# Side-chain chemistry at a minibinder's interface with a YqcC family protein

The target is a YqcC family protein from Gammaproteobacteria. The site covers a short helix with its flanking loops, plus a neighbouring helical face that mixes hydrophobic and charged side chains.

Target sequence: MSTDHISALLIELEQELQHLSMWESIPPSVDALASTEPFCIDTLALNQWLQWIFIPRLRALIEGGLPLPLNCSILPIAEEFCSQQSDDCAKLLIIVTKIDQYLS

Starting minibinder, 85 residues: SKEAERKAKKVKKLRKKLEKLMEKAAGEGAEEEIKEIIDEFIELAKEFKGDKEVEQLYGLFIAILVIFGFRELLLELVRKYEELQ

Here is the predicted structure of the unmutated complex.
């Protein structure tokens, strides 16, 4: 598969996070970013990990012409995150599902 | 183990350098300091391939370079680290 598809998915992800008001202008603290847990699950909300770590990493890999990581599994964490939100996260979950499938 | 203690000390040292970089903001000499930290981090990643704490430092480093807008240094970090994988 070409990287054009994953690039489009990253744009969709950013746009949906902005639509949900989950795209932040103020970064997380250093302590939160330095978590030793996967996805910084103990210190960051999923939208923060996506914005400040995941999206920039993948965009840098695409721009550099480097292989993307495989066996990505964001969907279970996204389902838990969305279950705690009052807003409808259905579109976010669809986008995450496509990203997981692309990176499988 | 003694190897685990040595790795922990190196991780702690680099984490503190990254924390100071965050506190310092994008000031004079920051790019030169970041290039040095990249070199130290890549050596650590070579020595302890697959280590979860080193992977967490990678995420912290990415976020710092994004926050300060060091796009070329972000590309350098990502290129060097991912080529080890």
């Amino acid at each position: 598969m070409s990287t054009d598809h994953i690039s489009a998915l990253l744009i969709e992800l950013e746009q949906e996070l902005q639509h949900l008001s989950m795209w932040e202008s103020i970064p997380p603290s250093v302590d939160a970013l330095a978590s030793t847990e996967p996805f910084c699950i103990d210190t960051l909300a999923l939208n923060q990990w996506l914005q400040w770590i995941f999206i920039p990493r993948l965009r840098a890999l695409i721009e550099g012409g480097l292989p993307l990581p495989l066996n990505c599994s964001i969907l279970p964490i996204a389902e838990e995150f969305c279950s705690q939100q009052s807003d409808d996260c259905a579109k976010l979950l669809i986008i995450v599902t496509k990203i997981d499938q692309y990176l499988s | 183990s003694k190897e685990a203690e040595r790795k922990a000390k190196k991780v702690k040292k680099l984490r503190k350098k990254l924390e100071k970089l965050m506190e310092k903001a994008a000031g004079e000499g920051a790019e030169e300091e970041i290039k040095e930290i990249i070199d130290e981090f890549i050596e650590l990643a070579k020595e302890f391939k697959g280590d979860k704490e080193v992977e967490q430092l990678y995420g912290l480093f990415i976020a710092i370079l994004v926050i300060f807008g060091f796009r070329e240094l972000l590309l350098e970090l990502v290129r060097k680290y991912e080529e080890l994988q």

Binder helix 3 runs from the target's loop at T36 to target W52, P56 and R57. Helix 1 sits beside target V30, and helix 4 follows the target from R57 to L66. All structures and binding effects here are computed, and none is measured. Each mutant is compared with the parent sequence, meaning the best design up to that point, and every substitution is in the binder.

## Around target W52, R57 and V30

I67V shortens a helix 3 isoleucine that rests against target P27 and W52. From what the model says, this likely has little effect on binding, so the parent sequence stays. Valine still reaches both rings, which suggests that the missing carbon is dispensable in this background.

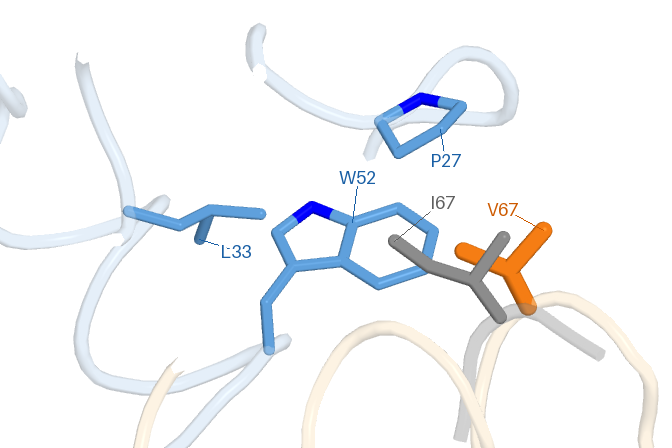
Binder I67V beside target P27, L33 and W52, with the old side chain in gray, the new one in orange and target residues in blue. Dashes in these pictures mark polar contacts in a single prediction; the description keeps to bonds found in a majority of the models.

Y58K replaces a helix 3 tyrosine that only grazes target R57. The predicted outcome against the parent sequence is a large loss, and Y58 stays. The model cannot place this mutant reliably, so any explanation is tentative. Lysine may be repelled by the arginine, or the aromatic ring may be needed to support the binder's own fold.

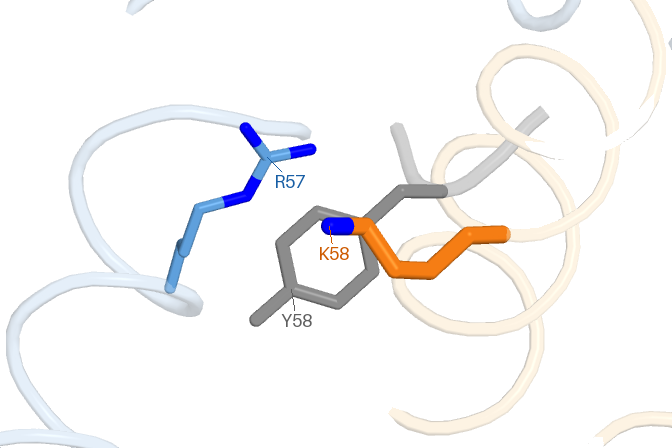
Binder Y58K next to target R57.

M22L changes the helix 1 methionine lying against target V30. The prediction is essentially no change in binding, and the substitution is not carried forward. Leucine meets the same valine, so either hydrophobic side chain seems able to cover it.

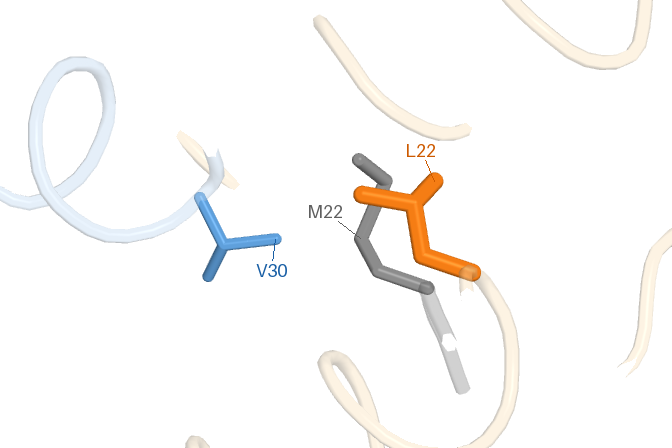
Binder M22L beside target V30.

E82N alters a helix 4 glutamate that forms a salt bridge with target R57 and leans on target L61. In the computational screen, it is predicted to weaken binding sharply, so E82 stays. No dependable bound structure emerges. Asparagine is neutral and shorter, so it plausibly gives up both the charge pairing and the reach to the leucine.

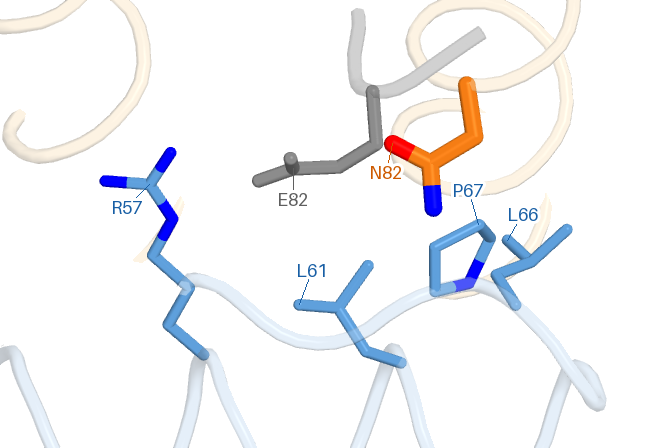
Binder E82N with target R57, L61, L66 and P67.

## Helix 3, from the target's T36 loop to W52

Q56L swaps out a glutamine that contacts target S35 and T36 and hydrogen bonds to the backbone of target T36 and E37. According to the model, binding likely stays about the same, and the parent sequence is kept. Leucine lies against T36 and E37 without those hydrogen bonds. Either the bonds are worth little or nonpolar contact makes up for them.

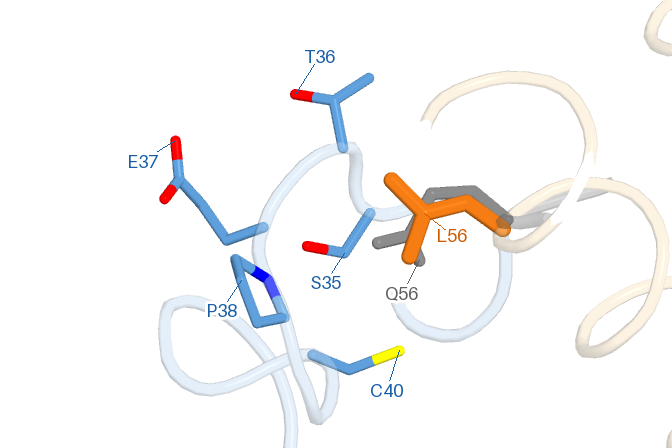
Binder Q56L along target S35, T36, E37, P38 and C40.

V66E puts a negative charge where valine sits against target W52 and P56. Relative to the parent sequence, the computed outcome is a large gain, and this mutant becomes the new parent. Glutamate keeps both partners, while binder I62 picks up a contact with target I53.

Those contacts alone hardly explain the size of the effect. One possibility is that glutamate's methylene groups cover the rings while its carboxylate benefits from the positive charge of nearby target R57 and R59, although it shows no salt bridge in this structure.

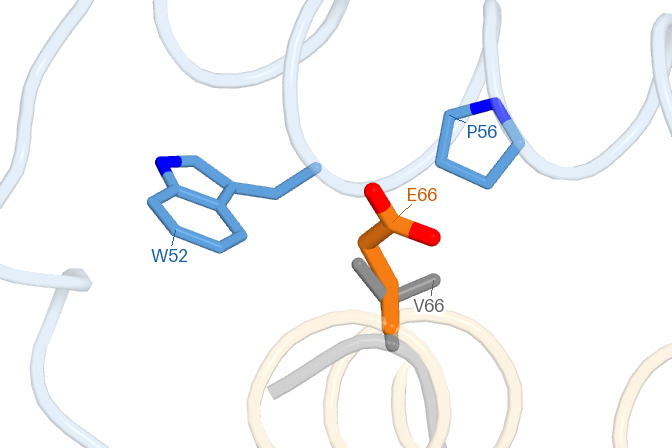
Binder V66E against target W52 and P56.

I67V now comes on top of E66, again trimming the isoleucine that touches target P27 and W52. The prediction is a much worse binder, so I67 stays. Valine retains both partners, but binder I62 loses target I53 and binder L75 loses target A60. The shorter side chain may let the binder settle differently, with effects as far away as helix 4. A substitution that looks harmless in one parent needs retesting in another.

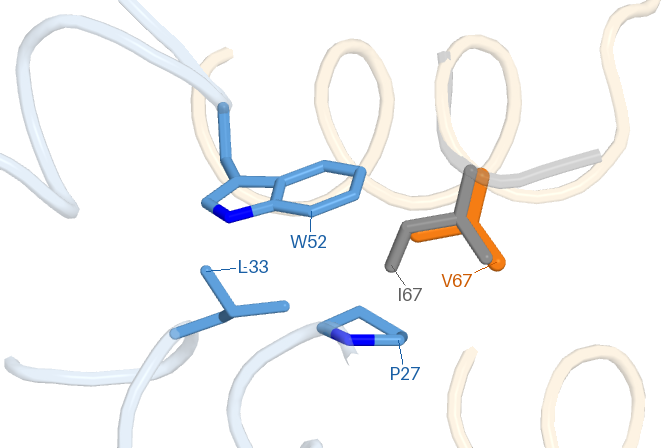
Binder I67V in the E66 background, with target P27, L33 and W52.

I62V makes the same small trim to the isoleucine contacting target I53 and R57. The screen predicts far weaker binding, and I62 is retained. The bound arrangement becomes too uncertain to read contacts from. Isoleucine's extra carbon may fill space against the nonpolar stem of R57, and valine's lower helix propensity could add to the cost.

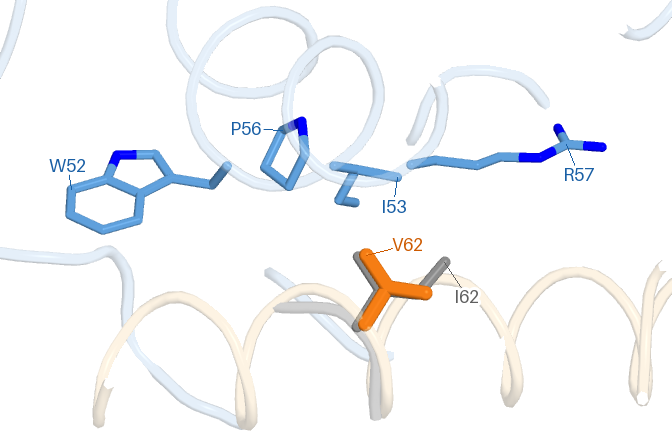
Binder I62V among target W52, I53, P56 and R57.

E66M exchanges the glutamate on target W52 and P56 for a long, uncharged side chain. From what the model says, this likely diminishes binding greatly, so E66 stays. Methionine touches the same residues that valine and glutamate do. Since both hydrophobic options fare much worse than glutamate, the advantage probably comes from the carboxylate more than from length.

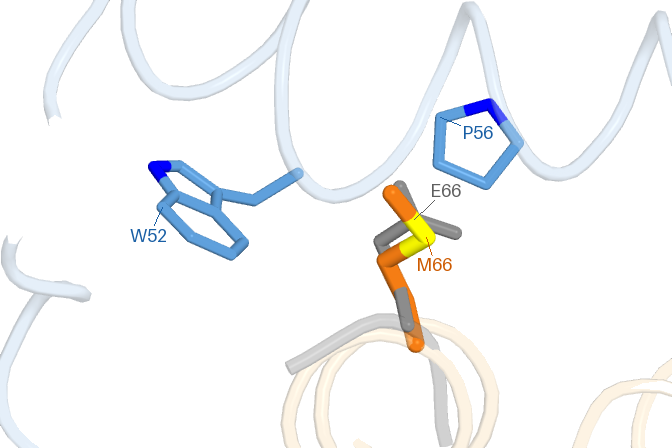
Binder E66M against target W52 and P56.

Q56A cuts the glutamine beside target S35 and T36 down to a methyl group. With the parent sequence as the comparison, the predicted outcome is a large gain, and A56 is carried forward alongside E66. Alanine sits against target A34 and T36. Elsewhere, binder R15 gains a salt bridge with target D31 and binder L60 reaches target V30, while binder I62 lets go of target I53.

Leucine gave no predicted benefit here, albeit in an earlier parent, so small size looks more relevant than loss of polarity. Alanine may let this end of the binder settle closer to the target's short helix.

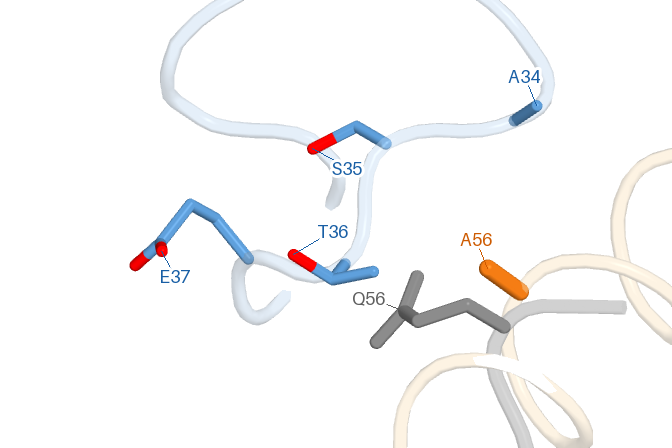
Binder Q56A beside target A34, S35, T36 and E37.

E53K reverses the charge of a glutamate that just brushes target T36. The modelled result is no real change in binding, and the parent sequence stands. Lysine makes the same glancing contact, so this position is probably too peripheral for its charge to matter.

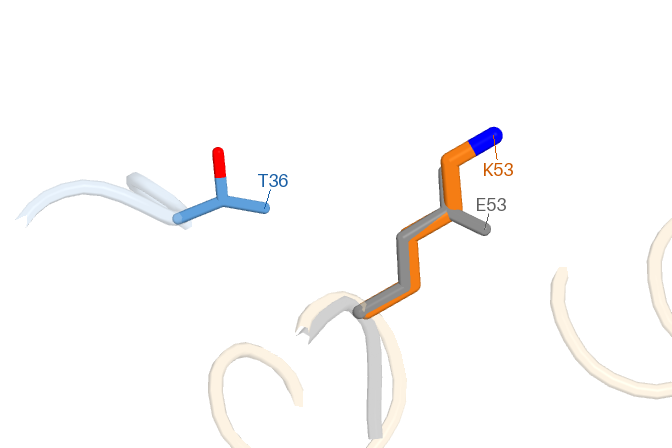
Binder E53K near target T36.

F68Y adds a hydroxyl to a phenylalanine that has no consistent contact with the target. In the screen, it is predicted to leave binding about where it is, so F68 stays. Tyrosine finds no lasting partner on the target either, which fits a position facing away from the interface.

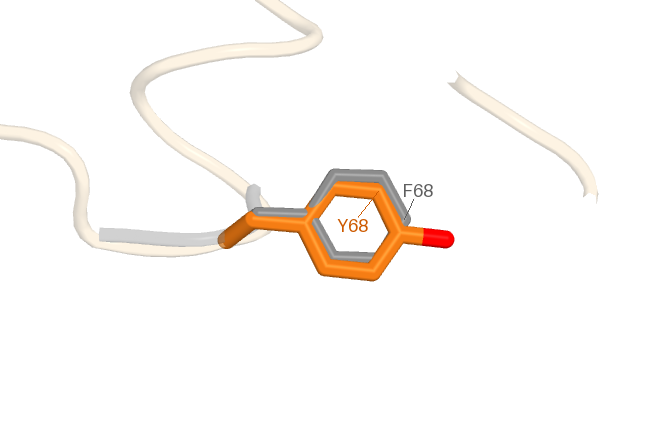
Binder F68Y, with no target residue close enough to be drawn.

I67V is now made with both A56 and E66 present, where the isoleucine still lies on target P27 and W52. The model says it likely makes little difference to binding, and the parent sequence keeps I67. Valine holds both partners, and this time nothing is lost elsewhere. The local contacts match in every background, so they cannot explain the differing outcomes. Perhaps the fit allowed by A56 depends less on the extra carbon.

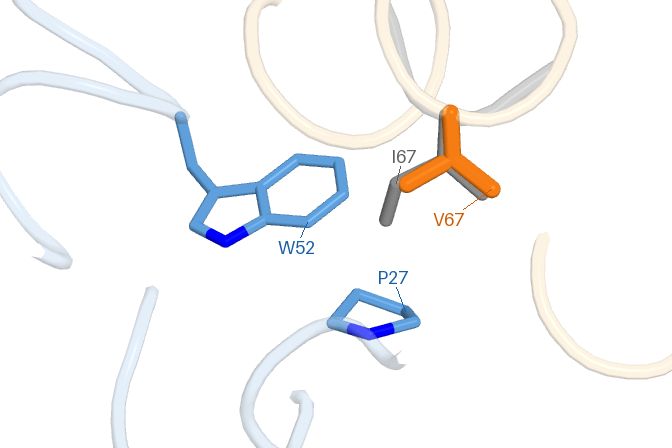
Binder I67V in the A56 and E66 background, with target P27 and W52.

L60G removes a side chain that spans target V30, L33 and A34. The computed outcome against the parent sequence is a large loss, so L60 stays. Glycine makes only faint contact with L33, and binder E66 comes away from target W52. The likely cost is an uncovered hydrophobic patch, compounded by glycine's tendency to loosen a helix.

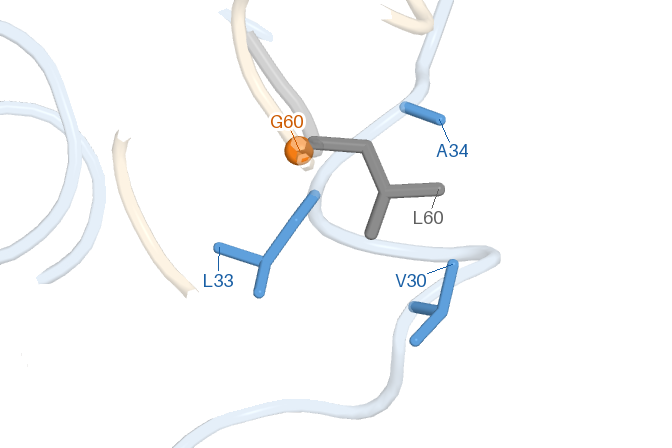
Binder L60G facing target V30, L33 and A34.

## Helix 4 along target A60 to L66

E83T replaces a glutamate that skims target L66 with a shorter, neutral residue. The prediction is about equal binding, and the substitution is not kept. Threonine is just as marginal against L66. Unlike its neighbour E82, binder E83 has no salt bridge to the target to lose, which may explain the tolerance.

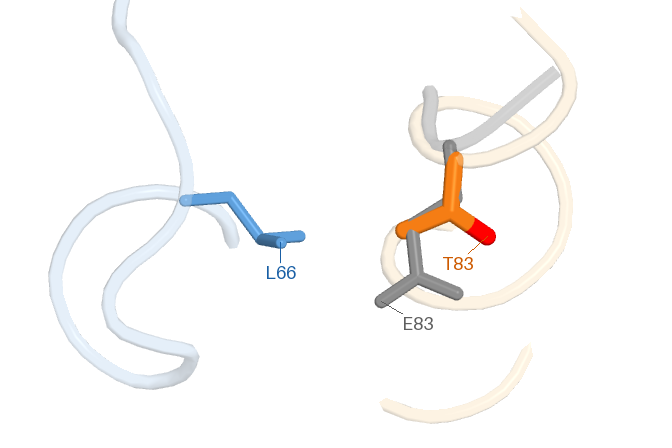
Binder E83T near target L66.

L75A shrinks a leucine resting on target A60 and E63. The screen predicts roughly unchanged binding, so the parent sequence keeps L75. Alanine scarcely reaches A60, but binder E66 now forms a salt bridge with target R59, and binder R71 lies against that same arginine. These new contacts may offset the lost packing, or the leucine may contribute little to begin with.

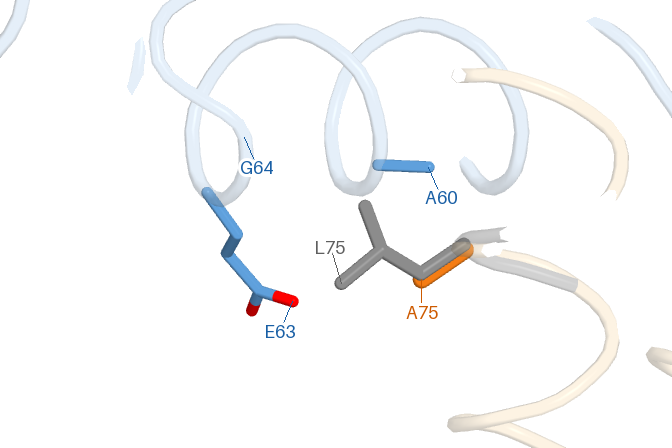
Binder L75A with target A60, E63 and G64.

E83I puts a hydrophobic side chain in place of the glutamate at the fringe of target L66. From what the model says, it likely has no appreciable effect on binding, and E83 stays. Isoleucine also only grazes the leucine. With charged, polar and nonpolar residues behaving alike, the position seems too distant for useful packing.

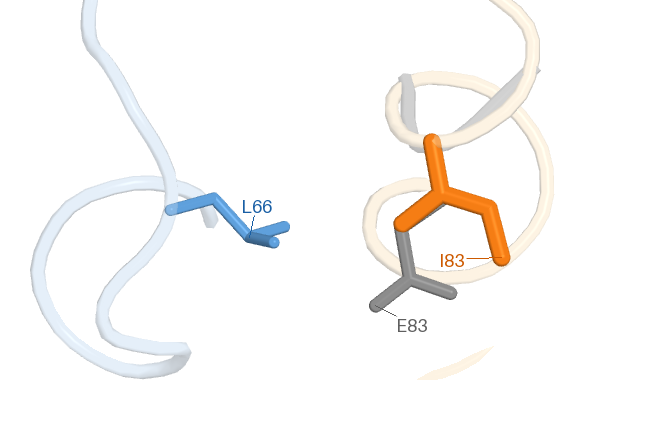
Binder E83I near target L66.

## The interface as a whole

The best design carries Q56A and V66E, and it is predicted to bind far better than the starting minibinder, with a confidently modelled interface.

Final sequence: SKEAERKAKKVKKLRKKLEKLMEKAAGEGAEEEIKEIIDEFIELAKEFKGDKEVEALYGLFIAILEIFGFRELLLELVRKYEELQ

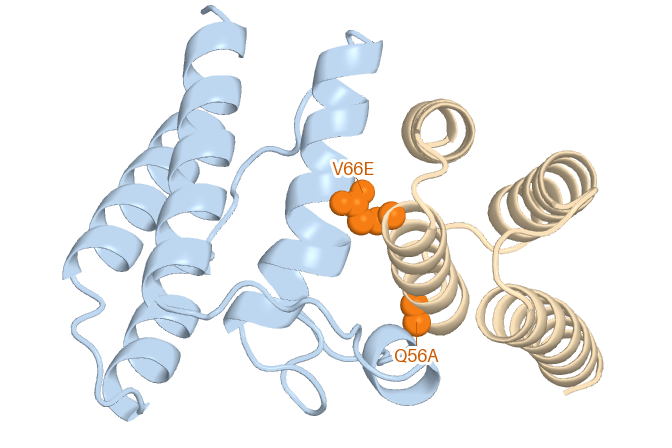
The whole final complex, with the target in pale blue, the binder in pale orange and the changed side chains, A56 and E66, as orange spheres.

The predictions favor a binder whose helix 3 covers the target's nonpolar surface, with L60 over target V30, L33 and A34, and I62 against target R57. Binder A63 and I67 flank target W52. A63 is untested, and isoleucine is the safer choice at 67 because valine is tolerated only in some backgrounds. The computed gains come from a small residue, alanine, at binder position 56 beside the target's loop, and from glutamate at position 66, even though its immediate partners are tryptophan and proline.

The surroundings of target R57 look especially sensitive, and the predictions favor keeping the binder's aromatic Y58 and acidic E82 there along with I62. Binder positions 22, 53, 68, 75 and 83 accept the substitutions tried without any predicted benefit. The changes to avoid, as far as the model can tell, are lysine at binder position 58, glycine at 60, a trim to valine at 62, a hydrophobic replacement for glutamate at 66, and a shorter, neutral residue at 82.